Minibinder edits against a ligand-binding sensor domain-containing protein from Alteromonadales

Target sequence: MNEYAVELLTAEDGFVSSEIYSIVQDRQGFLWFGTAENGVMRYDGRNVKLFESSSEDDQSLSHNDAGNLMLDAEGNIWVGTWGGGVNRYDPTTGQYARYLNVADDVNSLSSNRIQSLFQDNAGDIWLGSYDKGLNRFLGNGQFQRVQKNTRR

Starting binder: MREVELYRVRAPDGHVAIVAVITEDGRETIGVYPGPKRSDDPDLRALDPTPEERAEIVEAVREARRR

Here is the predicted structure of the unmutated complex.
């Protein structure tokens, strides 16, 4: 009979939040955890790296309510937040690009509350907002906002 | 309430899996991930576990949780 060793991973191991709303695994096999109030955790098999928002670093995560993660086909990690728009983490630089709603800019993200993320078969990145419909990422921080059904 | 418990599971042959036990509204779902690869400690069996291996890993976690 084969014997398995099972160990619970806790805050003492670096997992500072149990309110985990998404889990993705990158191409290196690292596990990424999106959390409700503690930003993003990355587990490499030994250590946990915590990514938190910092007002003193505009290349950090935008918001700590960061429960929605997606790995794209290029290996970047997208992070949807509940109040800080969306982030794209580039593993080659270790930095987040932040994309936010900008008042009076129709090419910006439609809302800072991002509910869903996916990449379609054509490679396009789609971002579903809680309250302002769907966005397609166009690159260079710009988005095509997709109108809801016009029926009133 | 959604809660996630994370387990590291070492198989008898030394390979590692990560198991997420997700409990929401009294229902339980279990995700099994191959352990992360590292350049200084590569997992030769970092590929997805076989269905039999997955079942053994899940049962081992369930047994540990019953304690």

All structures and binding changes described here were predicted by computation, not measured.

Trial 1. The starting binder, the first baseline, received Tyr7Phe + Asp40Glu + Glu56Arg + Val61Tyr. Tyr7 had rested against target Val6 and Leu8, Glu56 had hydrogen-bonded to target Tyr4, and the other two had made little or no contact. The variant was less likely to bind, by the model. Phe7 kept the old contacts and added target Glu7, but Arg56 lost the hydrogen bond, a plausible cost.

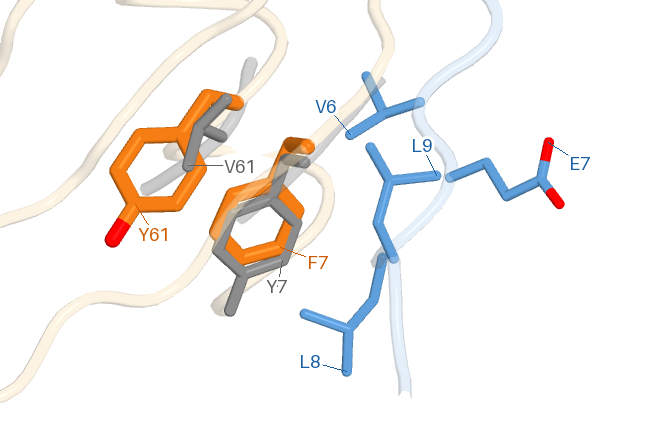
Tyr7Phe and Val61Tyr near target Val6, Glu7, Leu8 and Leu9, with old side chains gray, new ones orange and target residues blue. Here and below, any dashes link polar atoms that lie close in one sampled model; the description keeps to bonds found in a majority of the models.

Trial 2. In Leu6Phe + Arg8Gln + Val61Tyr + Ala64Asp, Leu6 had nestled against target Leu9, Phe15 and Phe33, Arg8 had formed a salt bridge with target Glu7, and Ala64 had touched target Val6. The edits were predicted to impair binding severely. Phe6 also reached target Ile20, but the salt bridge disappeared, as did the backbone bond from binder Val4 to target Ser18. The larger ring may have nudged the binder's first strand out of place.

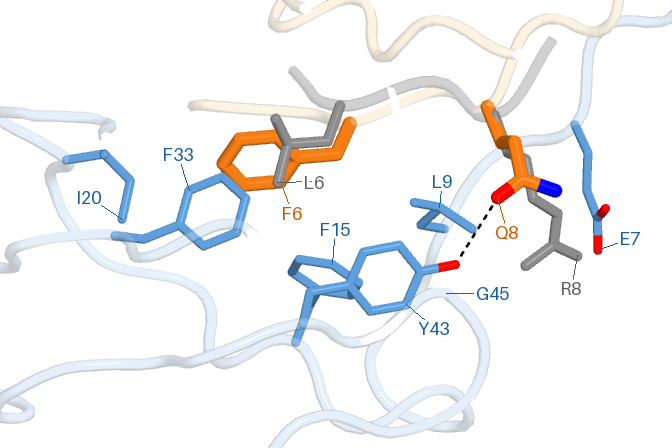
Leu6Phe and Arg8Gln with target Glu7, Leu9, Phe15, Ile20 and Phe33.

Trial 3. Arg2Ala + Arg8Tyr + Val9Asn + Glu56Tyr replaced Arg2, which had met target Ile20 and Tyr21, the salt-bridging Arg8, and two partners of target Tyr4. By the model, binding became far less likely. No reliable complex emerged, so new contacts could not be read. Putting polar asparagine at position 9, against target Tyr4 and Val6, was one of several possible causes.

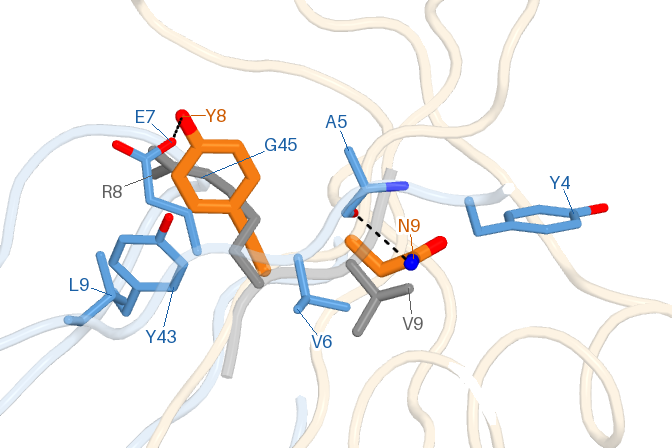
Arg8Tyr and Val9Asn with target Tyr4, Val6, Glu7 and Tyr43.

Trial 4. Lys37Arg + Leu44Ile + Glu53Gln + Ala64Glu altered the margins. Lys37 had grazed target Gln28 and Phe30, Leu44 had lacked a steady partner, Glu53 had brushed target Tyr4, and Ala64 had sat against target Val6. This set was predicted to improve binding and became the baseline. Ile44 now skimmed target Gly45, while the other three kept the same neighbors. Such small contact changes did not explain the gain.

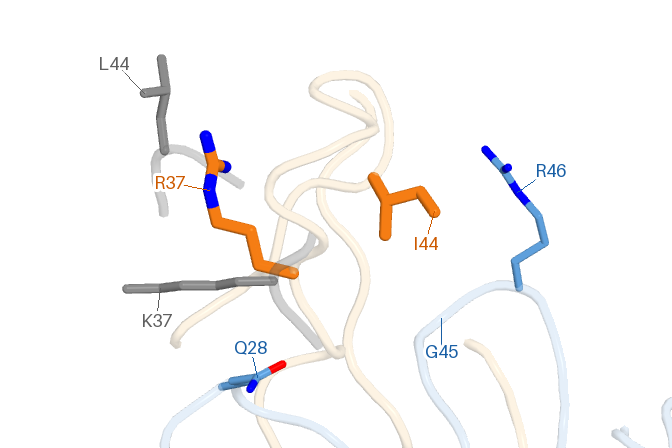
Lys37Arg and Leu44Ile near target Gln28, Gly45 and Arg46.

Trial 5. Tyr33Phe + Pro36Lys + Glu56Tyr came next. Tyr33 had lain on target Ile23 and Leu31, Pro36 among target Gly29, Phe30, Tyr43, Asp44 and Gly45, and Glu56 against target Tyr4. The model made this design much less likely to bind. Phe33 retained its contacts, but Lys36 held only target Phe30, and Tyr56 scarcely reached target Tyr4. A flexible lysine probably could not fill the niche as compact proline had, and the lost hydrogen bond at 56 may have added to the cost.

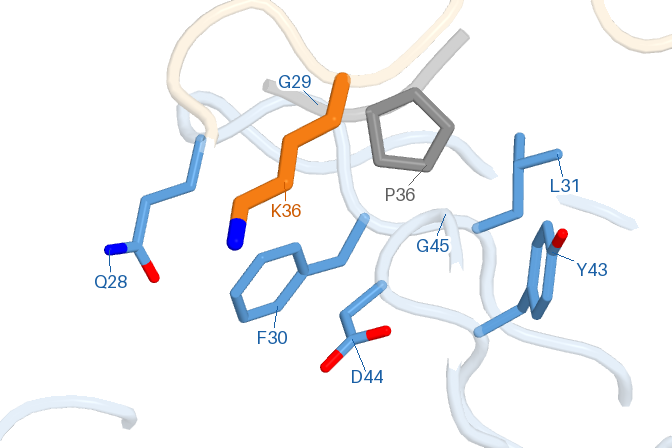
Pro36Lys with target Gly29, Phe30, Tyr43, Asp44 and Gly45.

Trial 6. Arg8Trp + Val9Leu + Tyr33Met + Ile57Glu changed residues that had contacted target Glu7 and Tyr43 (Arg8), Tyr4 (Val9 and Ile57), and Ile23 and Leu31 (Tyr33). A large impairment of binding was predicted. Trp8 kept its backbone bond but lost the salt bridge and the hydrogen bond to target Tyr43. The others kept their partners, although Glu57 set a charge against an aromatic ring, which may have been costly.

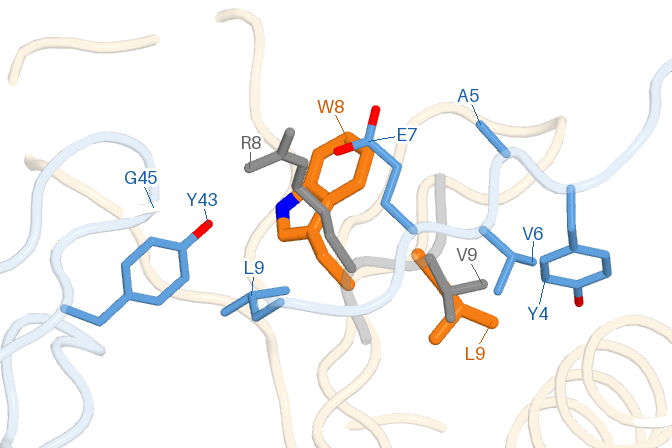
Arg8Trp and Val9Leu with target Tyr4, Val6, Glu7, Leu9 and Tyr43.

Trial 7. Leu6Gln + Ala11Ile + Ile57Ala involved the leucine in the target's Leu9, Phe15 and Phe33 patch and two residues flanking target Tyr4. The result was less likely to bind, by the model. All three kept their partners, so contacts alone gave no explanation. Burying a polar amide among nonpolar side chains, or trimming the cover over target Tyr4, could have been responsible.

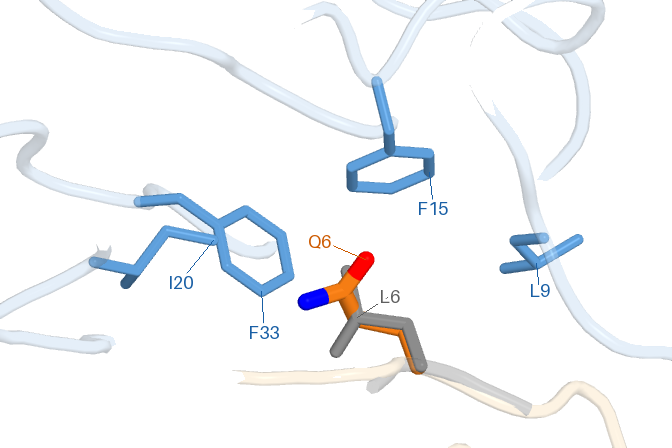
Leu6Gln with target Leu9, Phe15, Ile20 and Phe33.

Trial 8. Before Gly35Ser + Asp41Asn + Glu63Asp, Gly35 had lightly touched target Gln25 and Gly29, Asp41 had formed a salt bridge with target Arg46, and Glu63 had made no lasting contact. Predicted binding was essentially unchanged, and the baseline stayed. Ser35 brushed target Gly45, and Asn41 gave up the salt bridge, suggesting that this charge pair was dispensable.

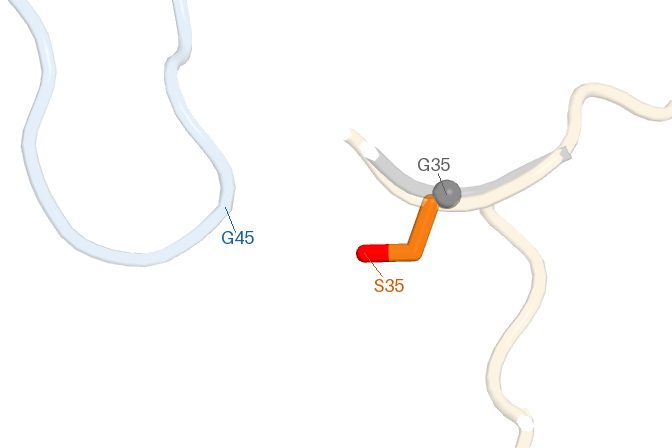
Gly35Ser beside target Gly45.

Trial 9. Leu6Tyr + Val9Lys + Arg37Gln replaced two nonpolar anchors, Leu6 by target Phe15 and Phe33 and Val9 by target Tyr4 and Val6, along with Arg37 at the fringe of target Gln28 and Phe30. These edits were predicted to impair binding greatly. The model found no dependable arrangement of the chains. A bulky ring at 6 or a charge at 9 could each have disrupted the first strand's fit.

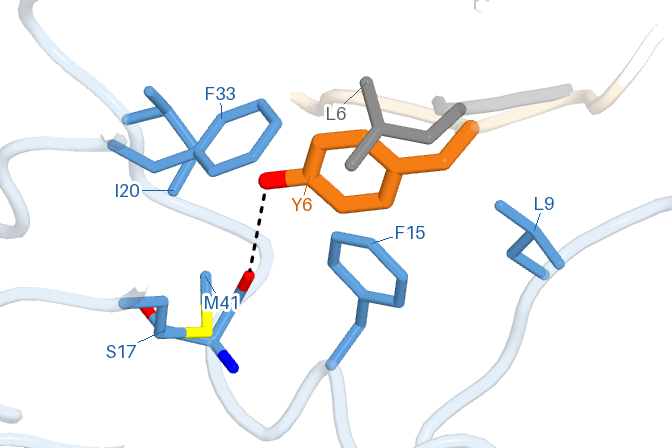
Leu6Tyr with target Leu9, Phe15, Ile20 and Phe33.

Trial 10. Arg8Asn + Ala11Gly + Ala60Gln changed the salt-bridge partner of target Glu7, an alanine resting on target Tyr4, and another only skimming it. The design was about as likely to bind as the baseline, by the model, and was not kept. Asn8 preserved the bonds to the target's Glu7 backbone and Tyr43, and added one to its Gly45 backbone. Gly11 loosened from target Tyr4 while Gln60 settled against it. The salt bridge thus seemed replaceable, at least in this combination.

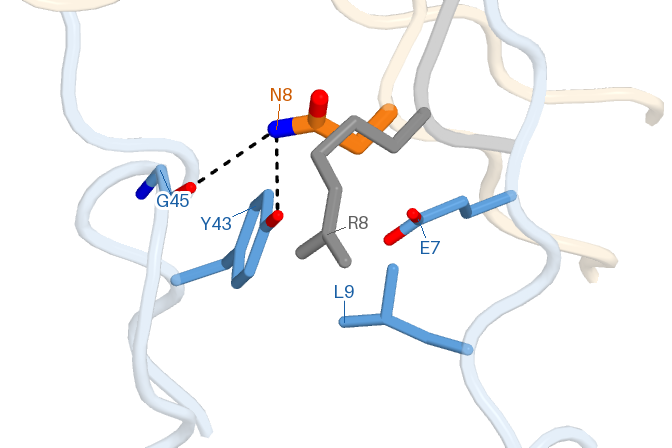
Arg8Asn with target Glu7, Leu9, Tyr43 and Gly45.

Trial 11. Leu6Val + Pro12Gln + Arg38Leu altered the leucine in the nonpolar patch, a proline touching target Glu3, and an arginine that had paired with target Asp44 while lying near the like-charged target Arg46. The model predicted no real change in binding, so the baseline remained. Val6 and Gln12 kept their partners, suggesting that the patch accepted a smaller aliphatic residue. Leu38 shed both an attraction and a repulsion, which may have cancelled.

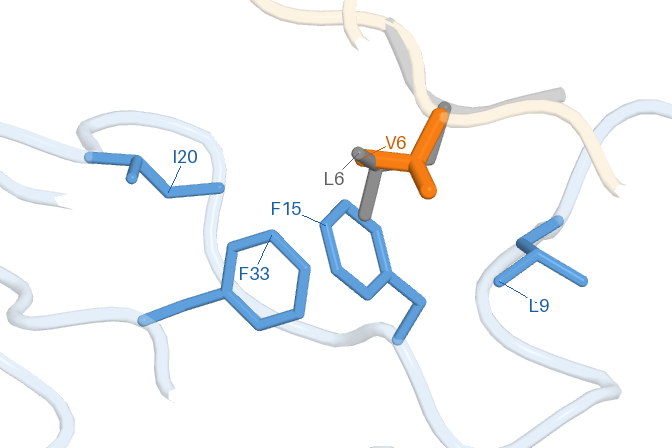
Leu6Val with target Leu9, Phe15, Ile20 and Phe33.

Trial 12. In Glu5Asp + Ile18Leu + Arg38Asn, Glu5 had only grazed target Leu8, Ile18 had leaned on target Leu31 and Tyr43, and Arg38 had lain by target Asp44 and Arg46. The variant was more likely to bind, by the model, and became the baseline. Asp5 closed on target Leu8, Leu18 kept both partners, and Asn38 merely brushed target Gln28. Binder Arg2 gained a backbone bond to target Glu19, while binder Val4 switched its own from target Ser18 to Ser17 and reached target Ile23. Better seating of this strand may have helped, though no single edit could be credited.

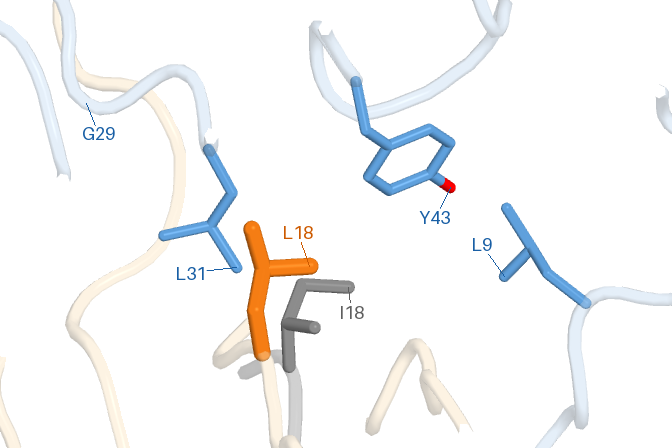
Ile18Leu with target Leu9, Gly29, Leu31 and Tyr43.

Trial 13. Glu3Gln + Tyr33Leu + Gln53Lys + Ile57Glu followed. Glu3 had touched target Ser18, Tyr33 had covered target Gln25 and Leu31, and Gln53 and Ile57 had bordered target Tyr4, the former faintly. Binding was predicted to be strongly impaired. Gln3 gained a hydrogen bond to target Ser18, but Leu33 and Glu57 hardly reached the target, and the first strand's newly gained backbone bonds were lost. Weaker nonpolar packing probably outweighed the added bond.

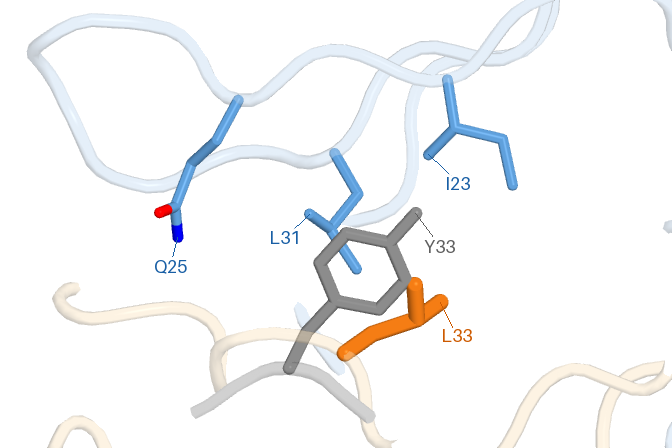
Tyr33Leu with target Ile23, Gln25 and Leu31.

Trial 14. Tyr33Phe + Asn38Pro + Ala55Arg revisited the ring on target Gln25 and Leu31, along with Asn38, loosely beside target Gln28, and Ala55, which had no steady partner. The edits left predicted binding about level and were not carried forward. Phe33 held the same contacts, and Pro38 met target Phe30. The hydroxyl at 33 therefore appeared unnecessary, pointing to the other edits as the likelier trouble in trial 5.

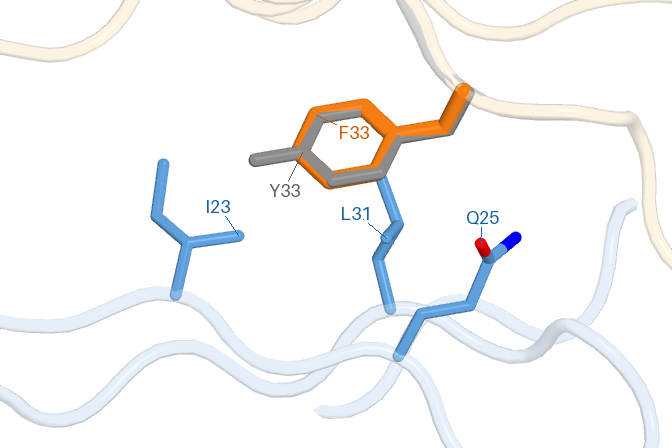
Tyr33Phe with target Ile23, Gln25 and Leu31.

Trial 15. Ala11Phe + Pro12Leu + Arg37Trp replaced Ala11 on target Tyr4, Pro12 on target Glu3 and Tyr4, and Arg37, by now backbone-bonded to target Gln28. By the model, this binder was far less likely to bind. Phe11 stayed on target Tyr4, and Leu12 left it while bonding to the target's Glu3 backbone. Trp37 lost its backbone bond, as did binder Arg2 with target Glu19 and binder Val4 with target Ser17. The bulkier residues may have shifted the whole binder.

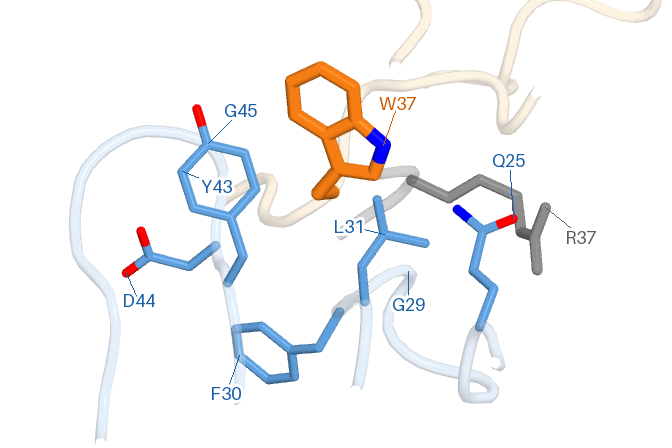
Arg37Trp near target Gln25, Gly29 and Phe30, with the old binder laid onto the new pose.

Trial 16. Val4Ile + Val9Ala + Pro34Tyr + Gln53Met changed Val4, which had met target Ser17, Ile20 and Ile23, Val9 on target Tyr4 and Val6, Pro34, backbone-bonded to target Gln25, and Gln53 near target Tyr4. The set was predicted to impair binding substantially and was dropped. Tyr34 and Met53 preserved the old contacts, but Ile4 retained only target Ile20, and Ala9 made only faint contact. Both valine sites may have needed a close size match.

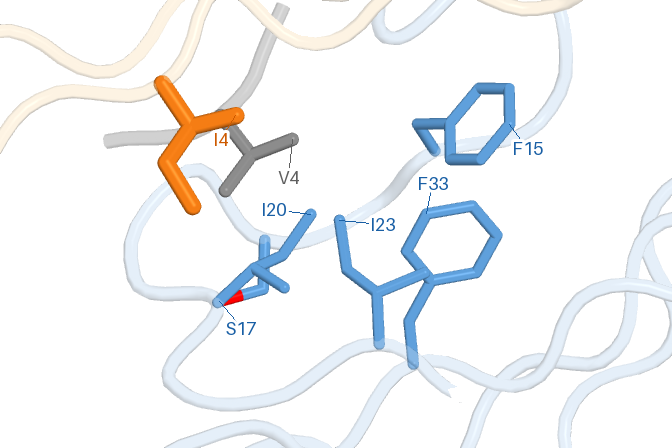
Val4Ile with target Phe15, Ser17, Ile20, Ile23 and Phe33.

The best design was the baseline from trial 12, carrying Glu5Asp + Ile18Leu + Lys37Arg + Arg38Asn + Leu44Ile + Glu53Gln + Ala64Glu. By the model, it was far more likely to bind than the start, and its interface was predicted with confidence.

Final binder: MREVDLYRVRAPDGHVALVAVITEDGRETIGVYPGPRNSDDPDIRALDPTPEQRAEIVEAVREERRR

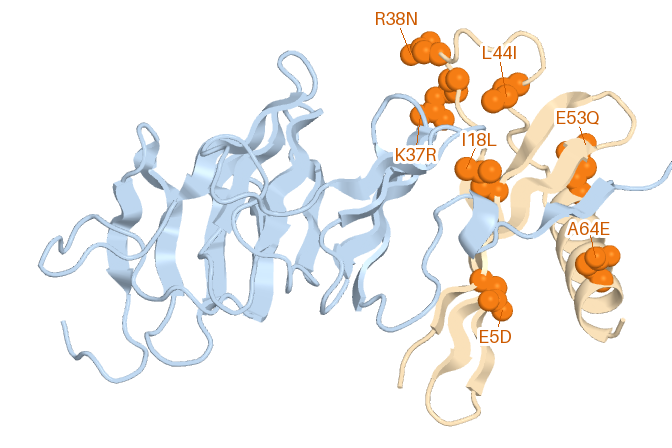
The whole final complex, with the target pale blue, the binder pale orange and side chains that differ from the start as orange spheres.

Because edits always came in groups, the lessons for single positions were inferences. The predictions favored a binder whose first strand paired, backbone to backbone, with target Ala5, Glu7 and Leu9, and whose tip bonded to target Ser17, Glu19 and Ile20. Along that strand they favored valine at binder position 4, leucine or valine at 6 for the target's Leu9, Phe15 and Phe33 patch, and valine at 9 against target Tyr4 and Val6. Position 8 accepted arginine or asparagine. Around target Tyr4, the favored binder residues were a small one at 11, a hydrogen-bonding glutamate at 56 and isoleucine at 57. Across the target's Leu31 and its neighbors, the model favored leucine at binder position 18, an aromatic ring at 33 and proline at 36, with 38 fairly permissive.

The substitutions to avoid, each seen only in designs predicted to bind less well, were rings or glutamine at binder position 6, rings at 8, large residues at 11, every tested replacement of Val9, Glu56 or Ile57, a nonaromatic residue at 33, and lysine at 36.